Researcher: The target is thioredoxin from Eubacteriales, and the binder is a nanobody, numbered sequentially along its chain.

Target sequence: MELVIKSDNFEEKVIKSSKPVLVDFWATWCGPCQMQGPVIEQLADEAKDFYVGKVNVDEEPDLQMRYGISSIPSLLIFNNGECVKTLVGFHTKEQILNEMSGIIK

Starting nanobody: QVQLVESGGGLVQAGGSLRLSCAASGIIFSLSHLAWYRQDPGKQRALVARIFIGGSTEYDDSVKGRFTISRDNAKNTVHLQMNSLKPEDTAVYYCNAFGLITGRFYWGQGTQVTVSS

Backbone model:
Amino acid sequence: MELVIKSDNFEEKVIKSSKPVLVDFWATWCGPCQMQGPVIEQLADEAKDFYVGKVNVDEEPDLQMRYGISSIPSLLIFNNGECVKTLVGFHTKEQILNEMSGIIK
Amino acid sequence: QVQLVESGGGLVQAGGSLRLSCAASGIIFSLSHLAWYRQDPGKQRALVARIFIGGSTEYDDSVKGRFTISRDNAKNTVHLQMNSLKPEDTAVYYCNAFGLITGRFYWGQGTQVTVSS
């Protein structure tokens, strides 16, 4: 199940995470974000080696600004508390898993 | 090169009105959602009003009935009519656009609104 990430839990859920975290920055009025959502849900249900979370940019503009999110959807991959990869635009499950495999190992 | 330029801010007494304007260039305005955000010192920016490409609108509860967002696609402008102003409305107001083609957010520099009692 994907994590709902907000400013008040970001440190715990993302920065201090013991596993890599994939974070989907999205908004309800963003068409491609709606396409990305089911892929993120599927990854959250299947992933064993990383966590999956979502940030609603309408609710969390400071997180959007902190990570320089200038377009959505954007998928940020965190490892050891640092953002190590940014994927801009819609990505398939296979594309995301390919990127994650390079980071987990 | 995208530019959003706000105008119309200033000092006004409580109960008064202001009309904010934002002129946009370098984007496909008719294919952009437009919004006004506000920011208080030490706080994150908060949505005040949004107008979608189809003309539908969303408002923060605190401004419903007092503020009206509108857009003029022919002039590439978005406006915020601010009526019945209260001291609590004092903030920096930012114009925001989301380009449907680019998937990108664009921000103006902000305009100060100060409401005195």

Modeller: All structures and binding effects here are computational predictions, with no experimental measurements behind them.

Researcher: The first design carries R50N. What does the nanobody's Arg50 touch, and how does the mutation fare?

Modeller: Arg50, in CDR2, lies against the target's Trp29 and forms a salt bridge with the target's Asp58. The design underperforms the starting nanobody in silico, so the starting sequence remains the template, the best design so far. The model cannot place the variant reliably. Asparagine is short and neutral, so it probably supplies neither the reach nor the charge that Asp58 calls for.

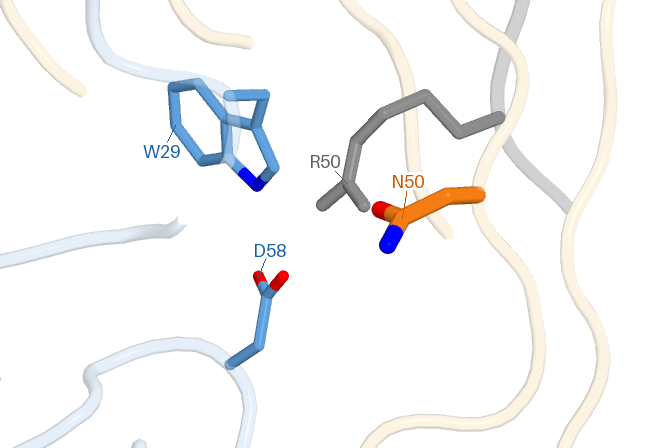
R50N near the target's Trp29 and Asp58, with the old side chain in gray, the new one in orange and target residues in blue. The close-ups each come from a single predicted structure, whose polar contacts are dashed; a bond that most other predictions lack is treated as absent in the text.

Researcher: What about F52A together with R104Y?

Modeller: Phe52 in CDR2 rests on the target's Trp29, and Arg104 in CDR3 touches the target's Ser70 and Ser71. The predicted effect is negative, and neither mutation is kept. No dependable binding mode emerges. Alanine may leave Trp29 less covered, or tyrosine may fit poorly beside the serines, but the two effects cannot be separated.

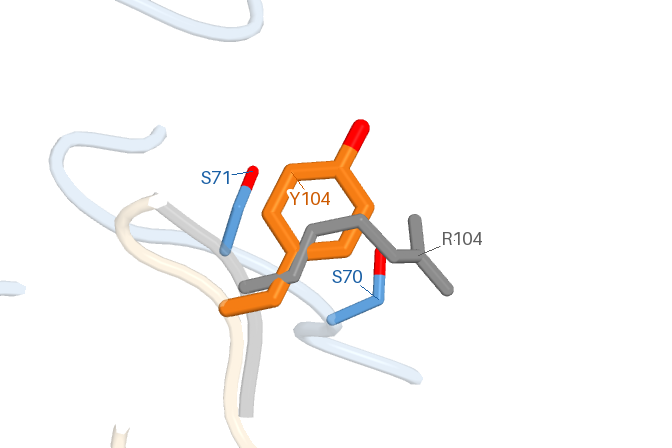
R104Y beside the target's Ser70 and Ser71.

Researcher: What happens with L100D?

Modeller: Leu100, in CDR3, has no consistent contact with the target. This mutation is predicted to strengthen binding greatly, and the design becomes the template. Asp100 makes a hydrogen bond to the backbone of the target's Gly31, at the start of a helix. Backbone NH groups at such sites often lack partners, so a short side chain that accepts hydrogen bonds is a plausible fit. Two contacts disappear elsewhere, the nanobody's Gln44 with the target's Pro61 and its Arg104 with Ser70, apparently at an affordable cost.

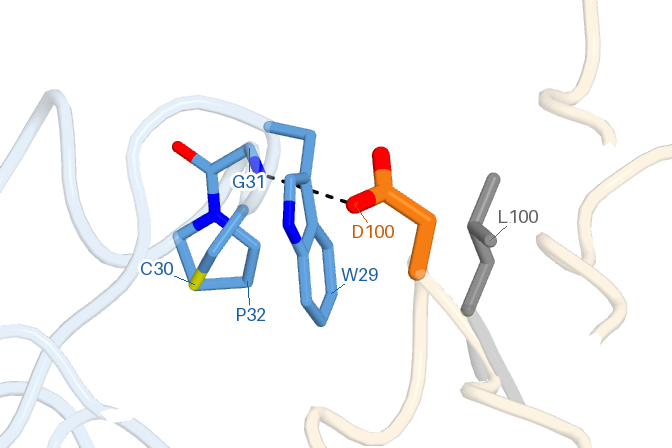
L100D with the target's Trp29, Cys30, Gly31 and Pro32.

Researcher: How does F105L do on that template?

Modeller: Phe105, in CDR3, sits against the target's Trp29, Ser70 and Ile72, and its backbone is hydrogen-bonded to that of Ser70. The design is far inferior by the score and is set aside. Leu105 keeps the backbone bond, still touches Trp29 and Ile72, and trades the packing against Ser70 for a contact with the target's Gln64. With so much preserved, the likely difference is shape: a branched leucine may fill this space less well than a broad, flat ring.

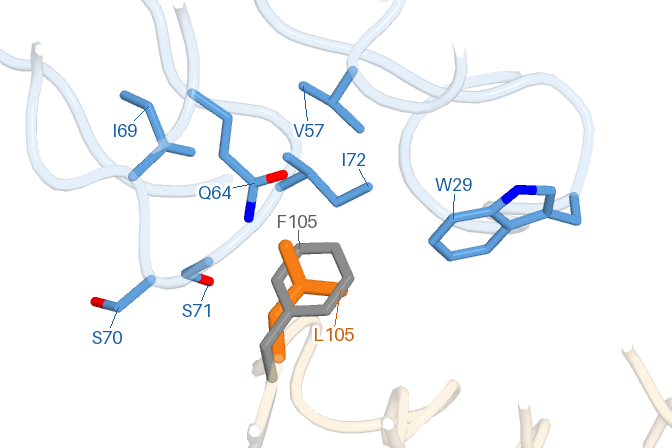
F105L among target residues including Trp29, Gln64, Ser70 and Ile72.

Researcher: And H33Q, in CDR1?

Modeller: The nanobody's His33 both leans on the target's Trp29 and forms a hydrogen bond to its backbone. With glutamine there, the design is much less likely to bind, by the model, so His33 stays. The variant's position on the target is uncertain. Glutamine can form hydrogen bonds too, but it is more flexible and has no ring, so it probably cannot do both jobs at once.

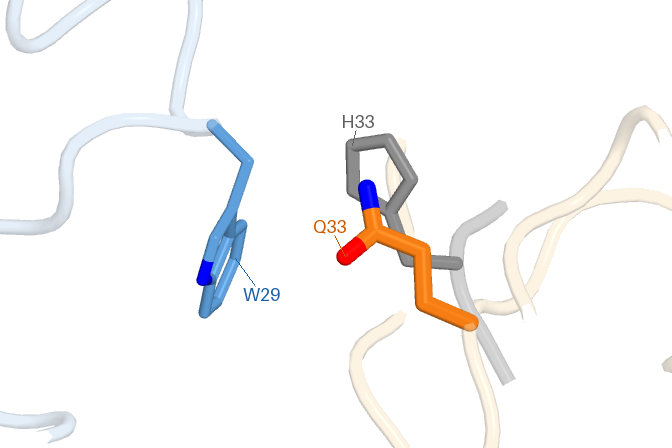
H33Q next to the target's Trp29.

Researcher: What does F52W do?

Modeller: It enlarges the CDR2 ring that contacts the target's Trp29. The predicted effect is strongly negative, and the template is unchanged. The model finds no convincing arrangement of the two proteins. Tryptophan may simply be too bulky here, since the nanobody's His33 and Arg50 already gather around the same target side chain.

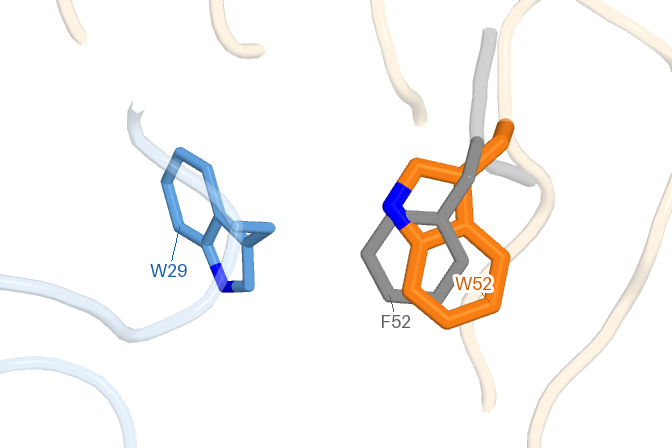
F52W alongside the target's Trp29.

Researcher: How about R50F?

Modeller: In the template, Arg50 still touches the target's Trp29 and pairs with its Asp58. The design underperforms by a wide margin in silico and is dropped. No reliable complex is predicted. Phenylalanine could in principle lie against a tryptophan, but it offers nothing to a carboxylate. Both asparagine and phenylalanine remove the positive charge, which suggests that the salt bridge matters.

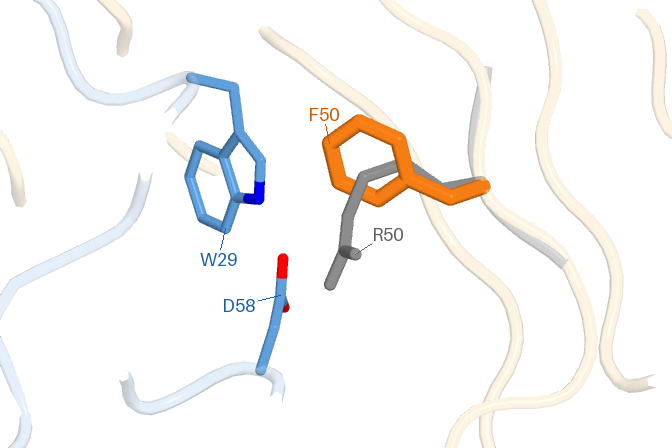
R50F, laid onto the earlier design's pose, with the target's Trp29 and Asp58.

Researcher: What is the result for F105G?

Modeller: This removes the side chain that meets the target's Trp29, Ser70 and Ile72. It is predicted to weaken binding sharply, so Phe105 remains. The model no longer settles on a binding mode. Glycine could still make the backbone bond to Ser70, but it would probably leave a cavity and loosen the loop.

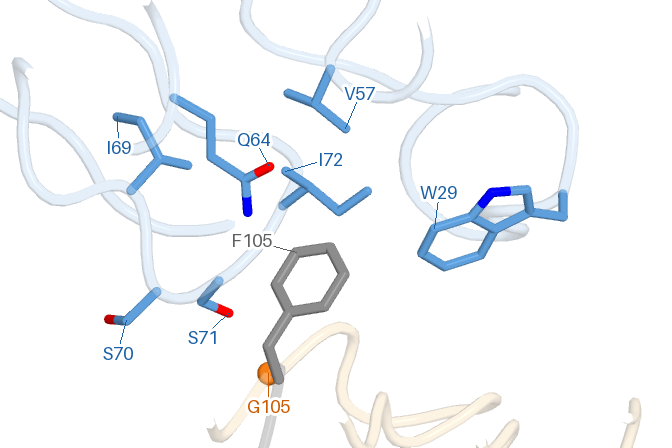
F105G with nearby target residues, including Trp29, Ser70 and Ile72.

Researcher: What about F98S?

Modeller: Phe98, in CDR3, contacts the target's Trp29, Cys30 and Ile72. The design is inferior to the template by the score and is not carried forward. Ser98 touches only Trp29, and the nanobody's Arg50 and Phe52 lose their packing against that residue.

Some changes look helpful. The framework residue Gln44 gains contacts with the target's Glu60, Pro61 and Asp62, and the nanobody's Glu58 is no longer close to the like charge of the target's Asp58. The nanobody seems to shift without the ring at 98, and those gains apparently do not repay the lost hydrophobic contact.

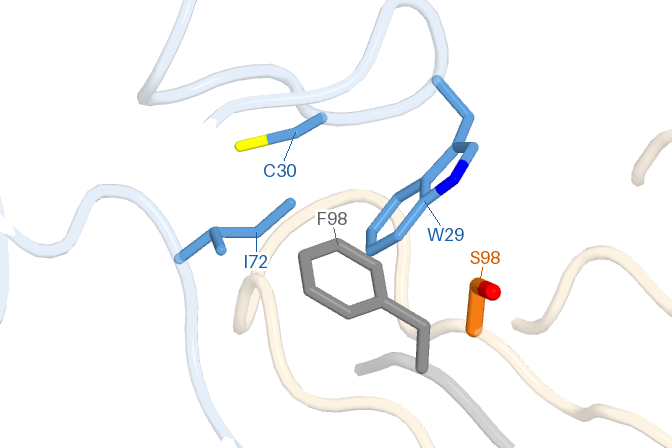
F98S with the target's Trp29, Cys30 and Ile72.

Researcher: And F105T?

Modeller: Threonine replaces the ring lying against the target's Trp29, Ser70 and Ile72. By the model, this design is far less likely to bind, and the template stands. Its placement is too uncertain to describe contacts. A small, partly polar side chain probably covers too little of the nonpolar surface of Trp29 and Ile72, consistent with the leucine and glycine results.

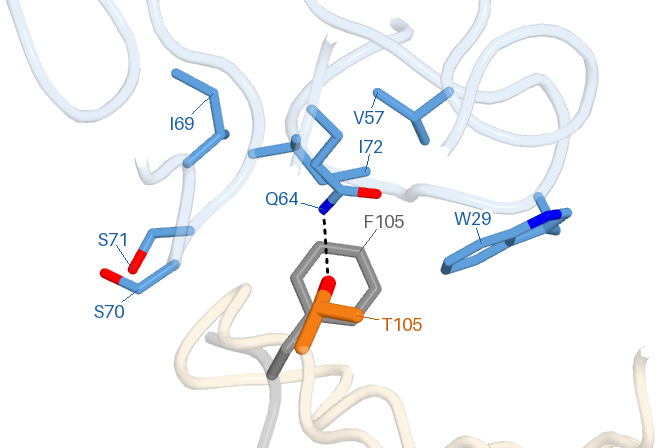
F105T among target residues including Trp29, Ser70 and Ile72.

Researcher: How does F52L combined with R104D fare?

Modeller: In the template, Phe52 touches the target's Trp29 and Arg104 touches its Ser71. The pair outperforms the template in silico, so both mutations join Asp100 in a new template. Leu52 keeps the contact with Trp29, while Asp104 forms a hydrogen bond to Ser71. Leucine may supply enough hydrophobic surface without the bulk of tryptophan, and a short carboxylate may suit the serine better than a long, mobile arginine. Neither mutation appears alone, so the credit belongs to the pair.

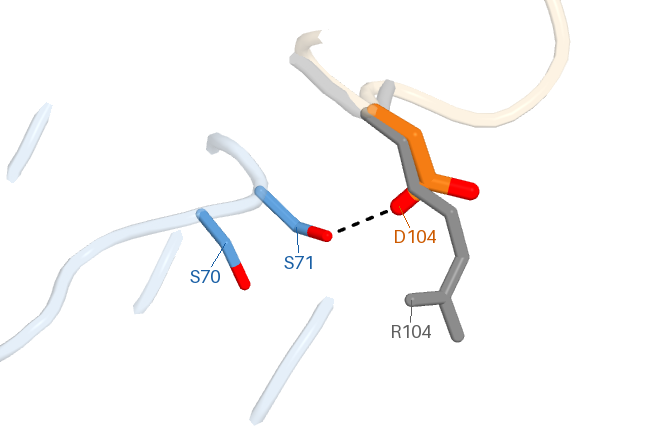
R104D beside the target's Ser70 and Ser71.

Researcher: What happens with F98M?

Modeller: Phe98 still bridges the target's Trp29, Cys30 and Ile72. The predicted effect is negative and large, so the phenylalanine is retained. The model gives no trustworthy geometry for this complex. Methionine is hydrophobic and fairly large, but it is also flexible. Taken with the serine result, this suggests that the site favors a rigid ring.

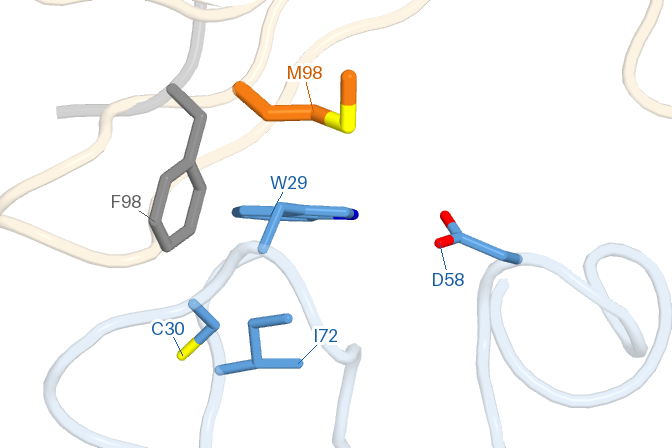
F98M with the target's Trp29, Cys30, Asp58 and Ile72.

Researcher: What about G103L?

Modeller: Gly103, in CDR3, forms a backbone-to-backbone hydrogen bond with the target's Ile72. The mutation is predicted to weaken binding substantially and is not kept. Leu103 preserves that bond and adds a contact with the target's Pro32. However, the nanobody's Phe98 loses Cys30, and Asp100 loses its hydrogen bond to Gly31. The added side chain probably nudges the loop out of place, gaining one contact at the expense of more useful ones.

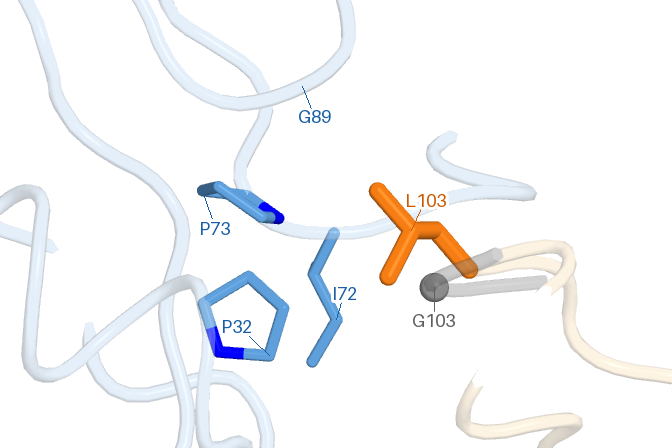
G103L with the target's Pro32, Ile72, Pro73 and Gly89.

Researcher: How does F105L behave now that the template has Leu52 and Asp104?

Modeller: Phe105 has the same target partners as before, Trp29, Ser70 and Ile72. The design again underperforms heavily in silico, and the template holds. Leu105 retains Trp29, Ile72 and the backbone bond to Ser70, but no longer packs against that serine, and the nanobody's Leu52 loses Trp29. In the framework, Tyr37 gains a hydrogen bond to the target's Asp58, while Gln44 picks up Pro61 and the backbone of Asp62. As with F98S, extra framework contacts do not seem to make up for a missing ring.

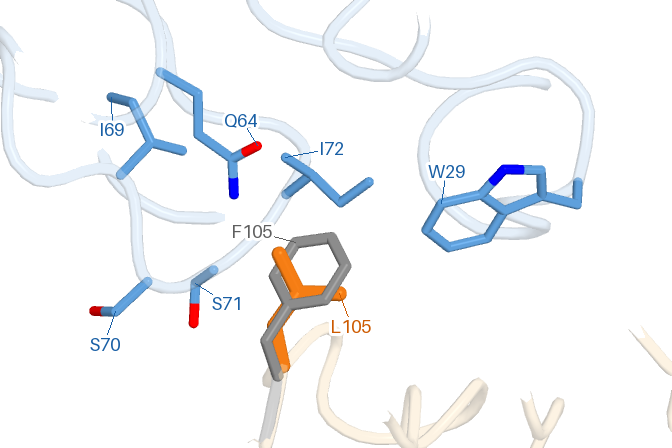
F105L among target residues including Trp29, Gln64, Ser70 and Ile72.

Researcher: And R50S together with L52A?

Modeller: Both CDR2 residues touch the target's Trp29, and Arg50 also makes the salt bridge to its Asp58. The design is much inferior by the score, so both mutations are discarded. The model cannot locate the nanobody with any certainty. Shrinking both side chains probably uncovers Trp29 while removing the charge pairing. That fits the earlier results at position 50, though the share of each mutation is unknown.

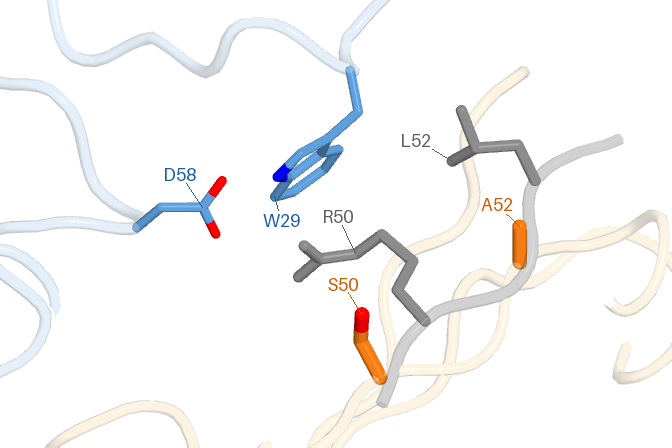
R50S and L52A near the target's Trp29 and Asp58.

Researcher: What does D100N do?

Modeller: The nanobody's Asp100 is hydrogen-bonded to the backbone of the target's Gly31. With asparagine, the design is more likely to bind, by the model, and it becomes the template. Asn100 makes the same bond, so the contacts do not explain the gain. A neutral amide may be easier to take out of water than a carboxylate. Either way, the bond does not appear to need a negative charge.

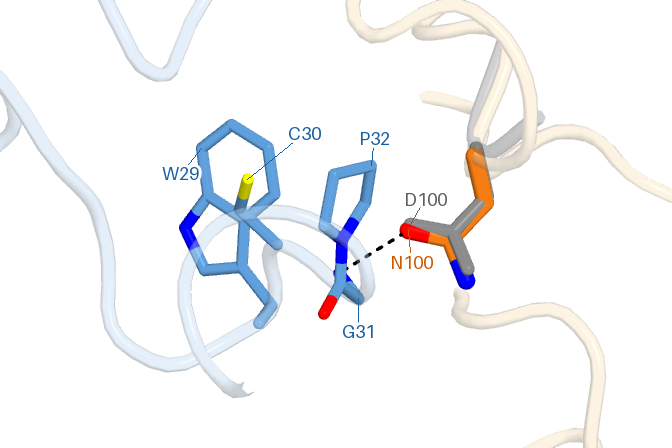
D100N with the target's Trp29, Cys30, Gly31 and Pro32.

Researcher: Which design is best overall?

Modeller: That last one, which carries F52L, L100N and R104D relative to the start. It is far superior to the starting nanobody by the score, and the model is confident about its interface.

Final nanobody: QVQLVESGGGLVQAGGSLRLSCAASGIIFSLSHLAWYRQDPGKQRALVARILIGGSTEYDDSVKGRFTISRDNAKNTVHLQMNSLKPEDTAVYYCNAFGNITGDFYWGQGTQVTVSS

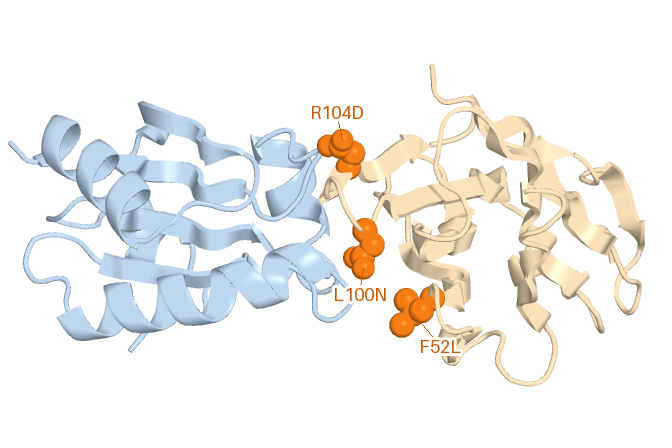
The whole final complex, with the target in pale blue, the nanobody in pale orange and the side chains that differ from the start as orange spheres.

Researcher: So what does this target want from a binder?

Modeller: The predictions favor surrounding the target's Trp29 with the nanobody's His33, Arg50, Leu52, Phe98 and Phe105. They favor phenylalanine at 98 and 105, where both rings also reach the target's Ile72, histidine at 33 for packing and a backbone hydrogen bond, and arginine at 50 for the target's Asp58. Position 52 appears to suit a moderately sized hydrophobic residue.

Around that core, the model prefers a short hydrogen-bond acceptor at 100 for the target's Gly31, with asparagine ahead of aspartate. Aspartate at 104 bonds to the target's Ser71, although its benefit is seen only together with Leu52. The backbones of Gly103 and Phe105 pair with the target's Ile72 and Ser70, and the framework's Gln44 meets the target's Asp62 and Met65.

The predictions argue against losing the charge at 50, replacing the rings at 33, 98 or 105 with non-aromatic side chains, and adding bulk at 52 or 103. They also disfavor gaining contacts at the edge of the interface at the expense of the packing around Trp29.